Side-chain changes in a minibinder against an Evansella aspartyl protease

A protein surface made of strands and loops poses a mixed chemical problem. At this site on an aspartyl protease from Evansella, nonpolar side chains lie among lysines, serines and exposed backbone groups, and a binder that covers them displaces water from polar and nonpolar atoms alike. The binder considered here is a helical miniprotein of 90 residues.

Target sequence: MKSLRIDGGYLLTEMTVYINGQPLKLNRVLVDTCATHSKLSIQRLVENGITLSEASTMEVPYVMNASSLSVGPLKIIDFPLEVKKLQDANLDGVLGLDFLKKVGAKINLDAMTLSGSRVI

Starting binder sequence: QKYNISEKEYNRAHDKYSPLFEEAYAVLEIKGSSAEQERLDKLYDRIIFAASDKKIKSLLGKFEKRLQNNPENALEIIMKFAADAEKLLQ

Modelled complex:
Amino acid sequence: MKSLRIDGGYLLTEMTVYINGQPLKLNRVLVDTCATHSKLSIQRLVENGITLSEASTMEVPYVMNASSLSVGPLKIIDFPLEVKKLQDANLDGVLGLDFLKKVGAKINLDAMTLSGSRVI
Amino acid sequence: QKYNISEKEYNRAHDKYSPLFEEAYAVLEIKGSSAEQERLDKLYDRIIFAASDKKIKSLLGKFEKRLQNNPENALEIIMKFAADAEKLLQ
């Protein structure tokens, strides 16, 4: 179970991803049941020193593999993330249906929590 | 905030202790306040990154045992654990 918050009309949480052996902590991650694919902000990757190949950054959609992705006690191994410039520069990432379905997500808006039923 | 823990060590600690924290969160969802939930939530990653430390391991072992043996006092046990963990992590 992980705490959620509403800020600026967004349902937000935090996550940790490992990309290229480096942990990246993201504090403004949108929980979006209307997004098919989970996403990372290009700007946050660059600001955290994650190197992108020039050929990879020219392709759309650009995808990076998170060797692990954790949302509190929820964890997925080997998870693909679309890397793009997000429309809202204040967002660090998006957790879409691909993540939410895979963990068997339960969103409790009364308790403001995200939990999973299939991943330990 | 040390990044000296390897990804393998992080994943091992996460897999080992996430069930214990899910048990604690289930108690807090029913009996805990929003502030108590947030307090434990803020600690999770710090504890996982520090899980190789002898004092943190001992605290986690003690917490697990107490929670298993005294489910009727679970809220108090969880909040004691949170306080002790905050002290060790500072």

All structures and outcomes below are computed predictions, and binding has not been measured.

In the starting model, binder helix 1 runs across the site. Its Glu7 and Tyr10 lie against target Tyr18, its Asn11 and Asp15 engage target Lys75, and its His14, Ser18, Glu22 and Tyr25 gather around target Pro73. From helix 2, binder Asp41 pairs with target Lys2, while binder Tyr44 covers target Gly72 and Pro73. Every mutation is in the binder, and each design is built from and compared with the current lead, initially this starting sequence.

Tyr25→Met, in helix 1, leaves predicted affinity about the same. The tyrosine rests on target Met1 and Pro73, whereas methionine only grazes target Met1 and Ser3. Meanwhile, binder Glu29 gains contact with target Ala111 and a hydrogen bond to target Thr113, which may offset the lost packing. The mutation is not kept.

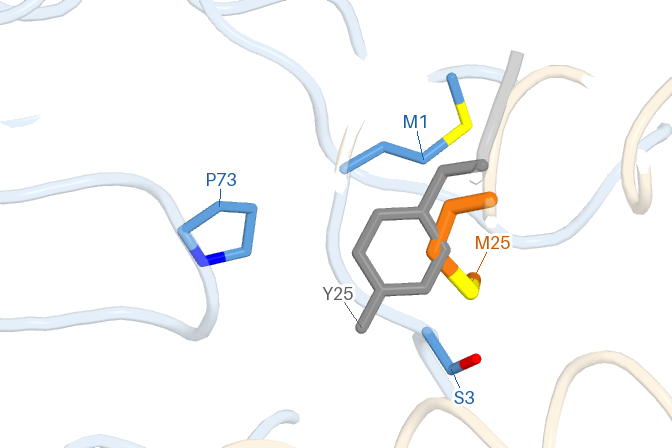
Tyr25→Met near target Met1, Ser3 and Pro73, with the old side chain in gray, the new one in orange and target residues in blue. Each close-up shows one of several predicted models, with close polar atoms joined by dashes; a bond that most other predictions lack is treated as absent in the text.

Together, His14→Leu, Asp15→Met, Glu29→Leu and Phe49→Leu are predicted to impair binding severely. No reliable complex emerges, so only the former contacts can be interpreted. Binder His14 hydrogen-bonds to the backbone of target Gly72, and binder Asp15 forms a salt bridge with target Lys75; nonpolar replacements can do neither. Binder Glu29 and Phe49 make only marginal contact, so the polar losses are the likelier cause, though none is isolated. The starting sequence remains the lead.

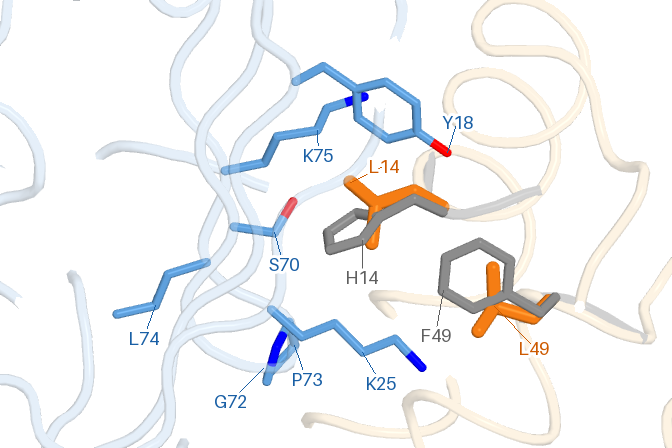
His14→Leu and Phe49→Leu, overlaid on the earlier design's pose, with target Tyr18, Lys25, Gly72, Pro73 and Lys75.

With Asp41→Asn, in helix 2, predicted affinity is much lower, and the design is dropped. The aspartate sits against target Lys2 and Ser3 and forms a salt bridge with the lysine. Asparagine has nearly the same size but no charge, and the binder can no longer be placed with confidence, which suggests that the charge matters here.

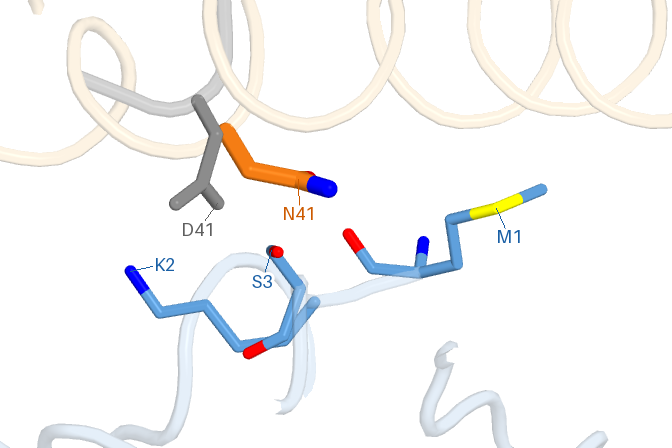
Asp41→Asn beside target Met1, Lys2 and Ser3.

The helix 1 pair Asn11→Asp and Ser18→Ala is expected to hurt greatly and is not retained. In the current lead, Asn11 hydrogen-bonds to target Lys75 and Ser18 touches target Pro73. An aspartate near lysine and an alanine against proline both seem chemically reasonable, so these contacts do not explain why the model finds no dependable binding mode.

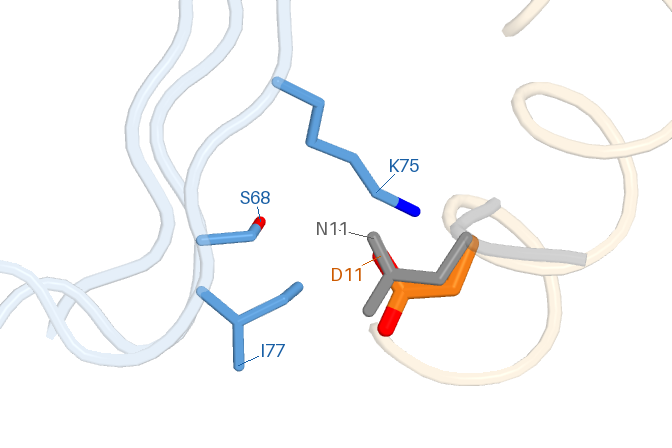
Asn11→Asp with target Ser68, Lys75 and Ile77.

Combining His14→Glu with Pro19→Ile lowers predicted affinity sharply, leaving the complex uncertain and the lead unchanged. Binder Pro19 has no stable target contact, whereas binder His14 fits against target Pro73 and Lys75 while bonding to the Gly72 backbone. Glutamate might attract the lysine, but it lacks the ring and cannot ordinarily donate a hydrogen bond. An effect of the proline replacement on helix 1 is also possible.

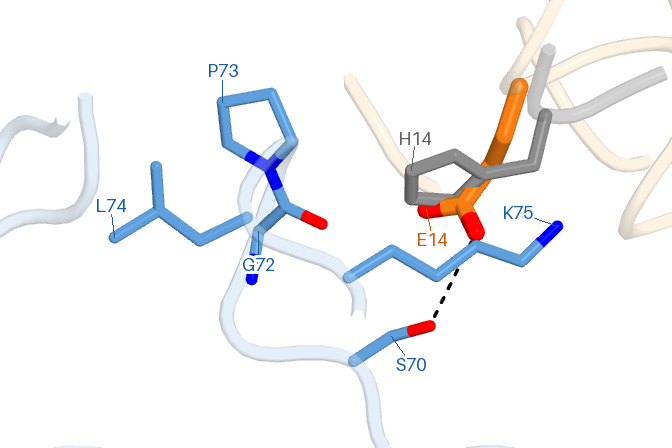
His14→Glu among target Ser70, Gly72, Pro73, Leu74 and Lys75.

Tyr10→Phe, in helix 1, is predicted to be neutral for binding. Removing the hydroxyl eliminates a hydrogen bond to target Ser70, but the ring still lies against target Tyr18. That bond seems to add little, perhaps because water serves the serine equally well. The current lead keeps its tyrosine.

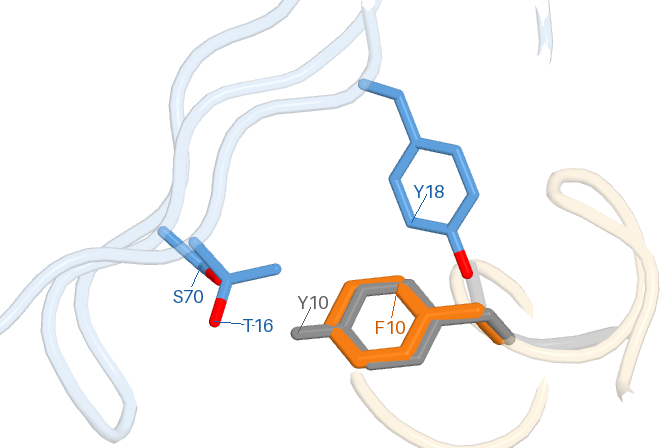
Tyr10→Phe next to target Thr16, Tyr18 and Ser70.

A design carrying His14→Ser, Glu22→Asp, Asp41→Glu and Tyr44→His has far lower predicted affinity and is set aside without a credible docked structure. In helix 1, the shorter side chains may fail to reach the backbone of target Gly72 and Met1, the respective partners of binder His14 and Glu22. In helix 2, glutamate extends the charge that faces target Lys2, and histidine offers a smaller, more polar ring to target Gly72 and Pro73. Any of these could contribute.

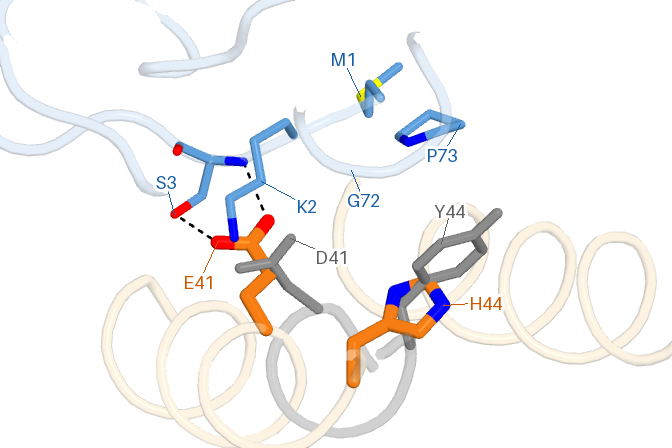
Asp41→Glu and Tyr44→His with target Met1, Lys2, Ser3, Gly72 and Pro73.

Asn11→Asp and Ser18→Ala, now joined by Ala26→Gln and Tyr44→Phe, are predicted to improve binding. Binder Asp11 keeps a backbone hydrogen bond with target Lys75, forms a salt bridge with it and adds a hydrogen bond to target Ser68. Binder Ala18 and Phe44 preserve the packing around target Pro73, while binder Gln26 makes no lasting contact. Elsewhere, binder Ile5 gains a backbone hydrogen bond to target Tyr18, and binder Glu7 and Tyr10 settle against target Ser68 and Ser70, respectively.

The first two mutations fare very poorly on their own, so their effect evidently depends on Gln26, Phe44 or both, and the new salt bridge cannot be the whole explanation. This design becomes the current lead with all four mutations.

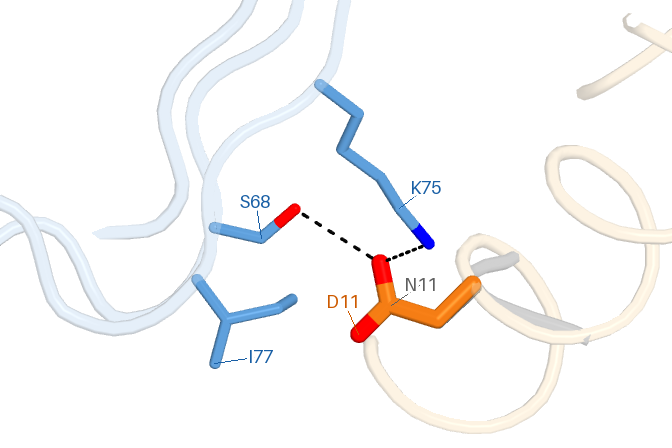
Asn11→Asp shown alongside target Ser68, Lys75 and Ile77.

His14→Asn is expected to hurt badly and is not adopted. Asparagine can donate a hydrogen bond, yet the model cannot settle on a complex. Polarity alone therefore seems insufficient: histidine probably supplies both the reach to the backbone of target Gly72 and a flat face for target Pro73 and Lys75.

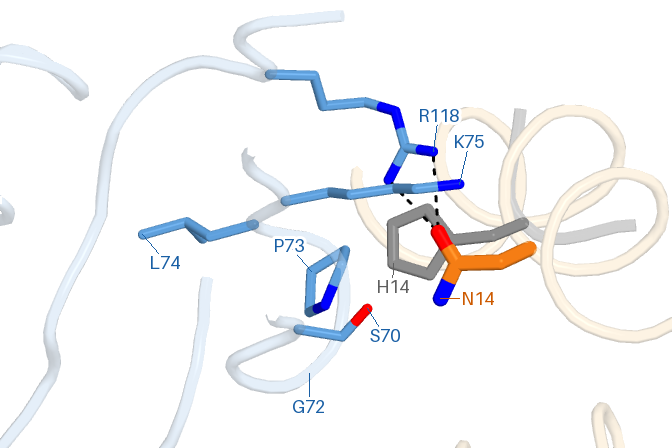
His14→Asn near target Ser70, Gly72, Pro73, Lys75 and Arg118.

Glu7→Tyr, Tyr10→Gln, Asp11→Glu and Tyr25→Ile together make predicted affinity much lower, and none is kept. They remove the rings that meet target Tyr18 and Pro73, put a bulky group in place of the hydrogen-bond partner of target Ser67, and lengthen the acid that links target Ser68 and Lys75. With so much of helix 1 altered and no trustworthy structure, the cause cannot be assigned.

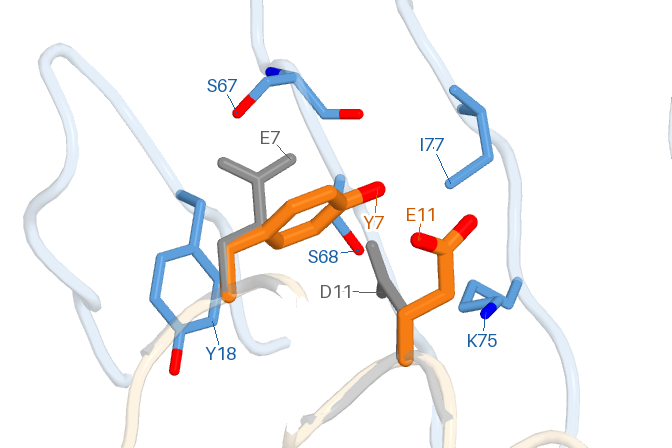
Glu7→Tyr and Asp11→Glu, superimposed on the earlier design's pose, with target Tyr18, Ser67, Ser68, Lys75 and Ile77.

His14→Tyr is predicted to impair binding strongly, and the binder's placement again becomes uncertain. Tyrosine retains an aromatic face, but it is larger and carries its donor farther out, probably too far to bond with target Gly72 while fitting against Pro73 and Lys75. Histidine stays.

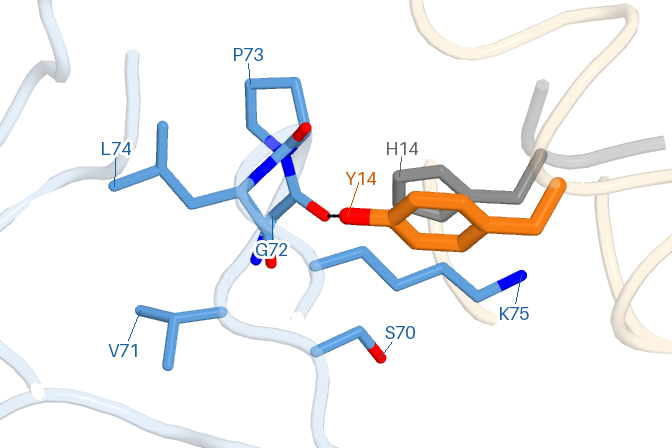
His14→Tyr beside the target segment from Ser70 to Lys75.

Ile30→Glu, in helix 1, is expected to help and enters the current lead. Neither residue makes a persistent contact with the target, so contacts do not explain the gain. Glutamate may suit a solvent-facing helical position better than the nonpolar, branched isoleucine, but this is conjecture.

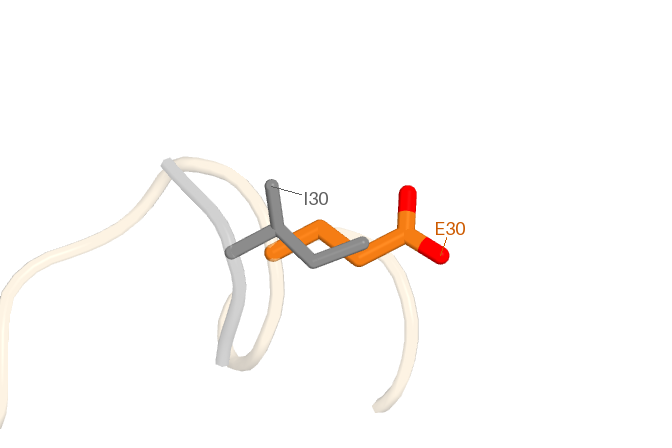
Ile30→Glu, with no target residue near enough to be drawn.

With Glu7→Asp, Tyr10→Asp, Glu38→Asp and Asp41→Ala, predicted affinity is far lower, and no convincing complex forms. Aspartate at binder position 10 removes the ring that lies against target Thr16, Tyr18 and Ser70. Alanine at position 41 relieves a close approach to the like-charged target Glu14, but forfeits the salt bridge with target Lys2 and a hydrogen bond to the Ser3 backbone. Both losses are plausible causes, as is the shortening of binder Glu7; binder Glu38 only brushes the target. The lead is unchanged.

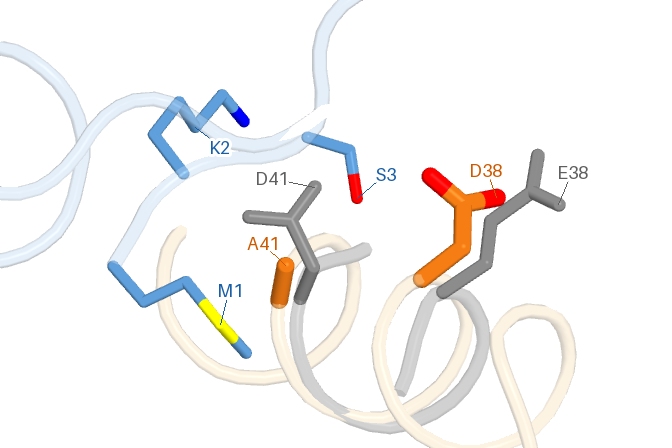
Asp41→Ala and Glu38→Asp, placed on the earlier design's pose, with target Met1, Lys2 and Ser3.

Glu7→Ala with Tyr10→Phe gives much higher predicted affinity, and both are carried forward. Binder Ala7 still touches target Tyr18, and binder Phe10 lies against target Tyr18 and Ser70. The hydrogen bonds to target Ser67 and Ser70 disappear, as does the backbone hydrogen bond between binder Asp11 and target Lys75. No new contact accounts for the gain, but covering the target tyrosine with nonpolar groups may avoid the cost of stripping water from a carboxylate and a hydroxyl. The earlier neutral result for Tyr10→Phe points toward alanine or the combination, although that comparison involves a different lead.

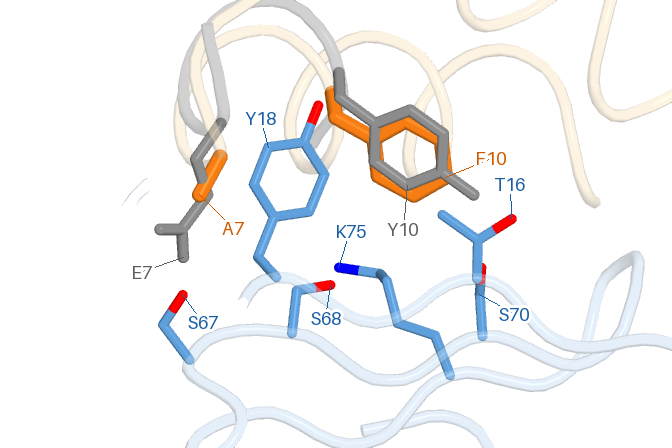
Tyr10→Phe and Glu7→Ala with target Thr16, Tyr18, Ser67, Ser68, Ser70 and Lys75.

Glu76→Ala is expected to make little difference to binding. This position lies in helix 4, where neither side chain engages the target consistently, and the current lead retains glutamate.

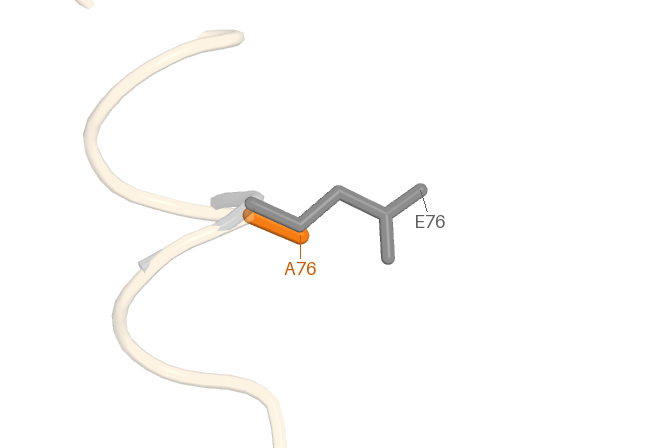
Glu76→Ala, with no target residue within drawing range.

Ile5→His, in the loop before helix 1, is predicted to impair binding and is not kept. The backbone hydrogen bond to target Tyr18 is lost, and histidine only skims target Tyr18, Gly21 and Pro23. A side chain can influence a backbone interaction, and the branched isoleucine may favor the loop shape that this bond requires.

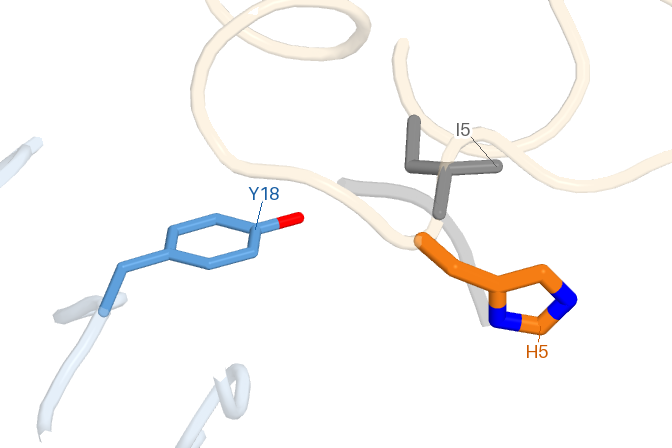
Ile5→His next to target Tyr18.

After Ile5→Val and Glu29→Asp, predicted affinity is essentially unchanged. Valine, branched at its beta carbon like isoleucine, preserves the backbone hydrogen bond to target Tyr18. Binder position 29 exchanges a glancing contact with target Asn108 for packing against target Met1, and binder Asp11 regains its backbone bond with target Lys75. These additions bring no clear benefit, and the lead stands.

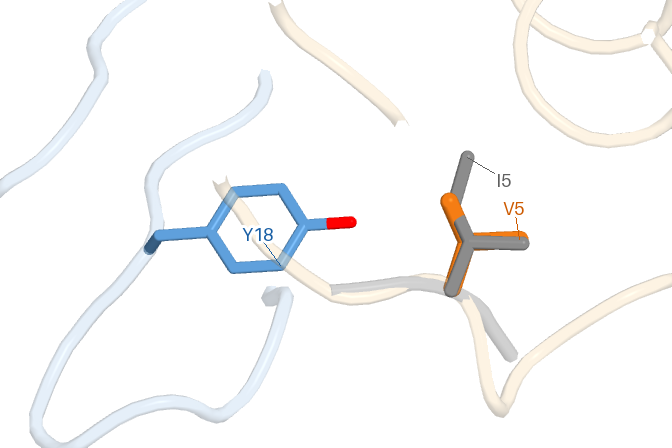
Ile5→Val next to target Tyr18.

Pairing Ile5→Val with Glu29→Leu is predicted to improve binding, and both mutations are adopted. Valine again holds the backbone bond to target Tyr18. Leucine rests against target Met1, where glutamate only grazed target Asn108, and binder Asp41 gains a hydrogen bond to target Ser3. This design differs from the preceding one only at position 29, so leucine is favored over aspartate there, probably because a hydrocarbon side chain better matches methionine.

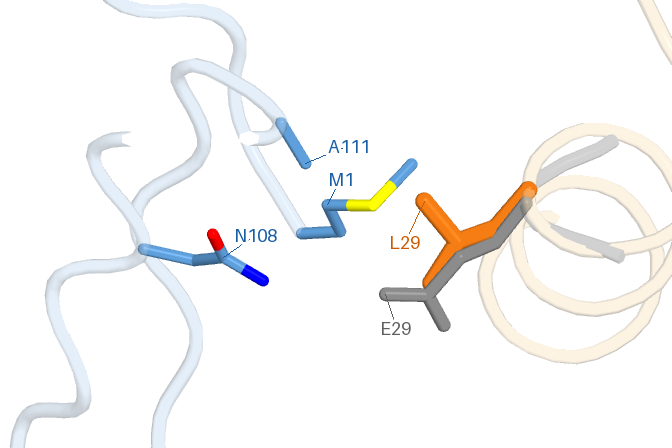
Glu29→Leu with target Met1, Asn108 and Ala111.

Val5→Phe and Phe44→Ile are together expected to hurt severely, and the design is discarded with no well-defined complex. A bulky ring at binder position 5 may disturb the backbone bond to target Tyr18, while isoleucine at position 44 lacks the flat face that covers target Gly72 and Pro73. The two effects cannot be separated.

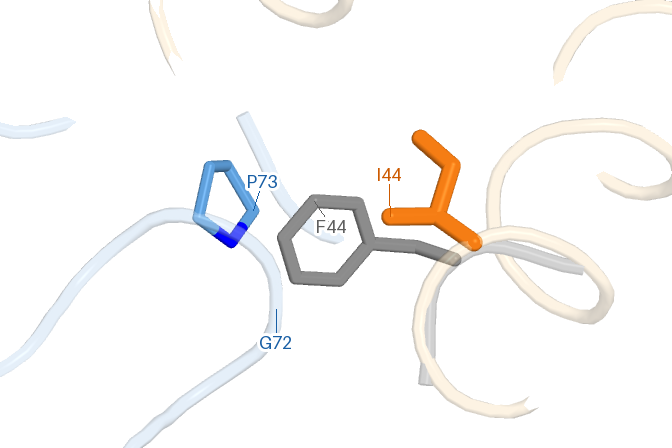
Phe44→Ile, overlaid on the earlier design's pose, with target Gly72 and Pro73.

The best design overall carries Ile5→Val, Glu7→Ala, Tyr10→Phe, Asn11→Asp, Ser18→Ala, Ala26→Gln, Glu29→Leu, Ile30→Glu and Tyr44→Phe. Its predicted affinity is much higher than that of the starting binder, and its interface is modelled with confidence.

Final binder sequence: QKYNVSAKEFDRAHDKYAPLFEEAYQVLLEKGSSAEQERLDKLFDRIIFAASDKKIKSLLGKFEKRLQNNPENALEIIMKFAADAEKLLQ

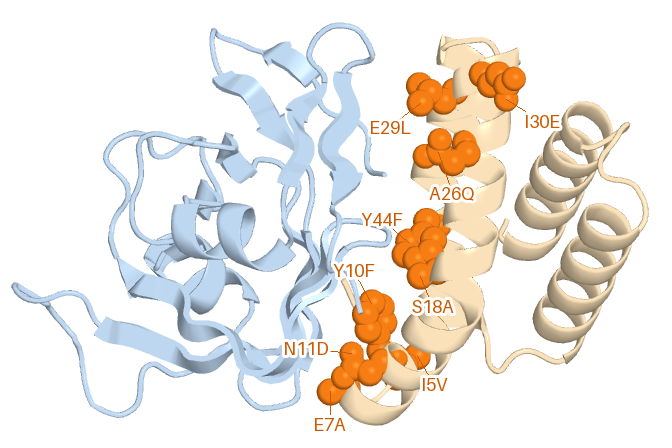
The whole final complex, with the target in pale blue, the binder in pale orange and side chains that differ from the start as orange spheres.

For this target, the predictions favor nonpolar cover over Tyr18, Pro73 and Met1, bordered by well-placed polar groups. Target Tyr18 is best served by binder Ala7 and Phe10, with a beta-branched residue at position 5 supporting the backbone hydrogen bond. The target's Gly72–Pro73 loop takes binder His14 and a six-membered aromatic ring at position 44, with binder Ala18, Glu22 and Tyr25 alongside; methionine is tolerated at 25. Leucine at binder position 29 suits target Met1. Binder aspartates meet the target's lysines: Asp11 and Asp15 pair with Lys75, Asp41 with Lys2, and Asp45 with Lys25. That last pair, like the packing of binder Phe49 against target Thr16 and Pro23, appears in the final model but is not tested separately.

The changes most clearly disfavored are replacing binder His14 and neutralizing Asp41, since single mutations at either position greatly lower predicted affinity. Histidine at position 5 is also unfavorable. Removing the ring at position 10 or 44 appears risky, though that evidence comes only from combined mutations. Hydrogen bonds to target Ser67 and Ser70 seem dispensable, and the predictions favor nonpolar packing against target Tyr18 in their place.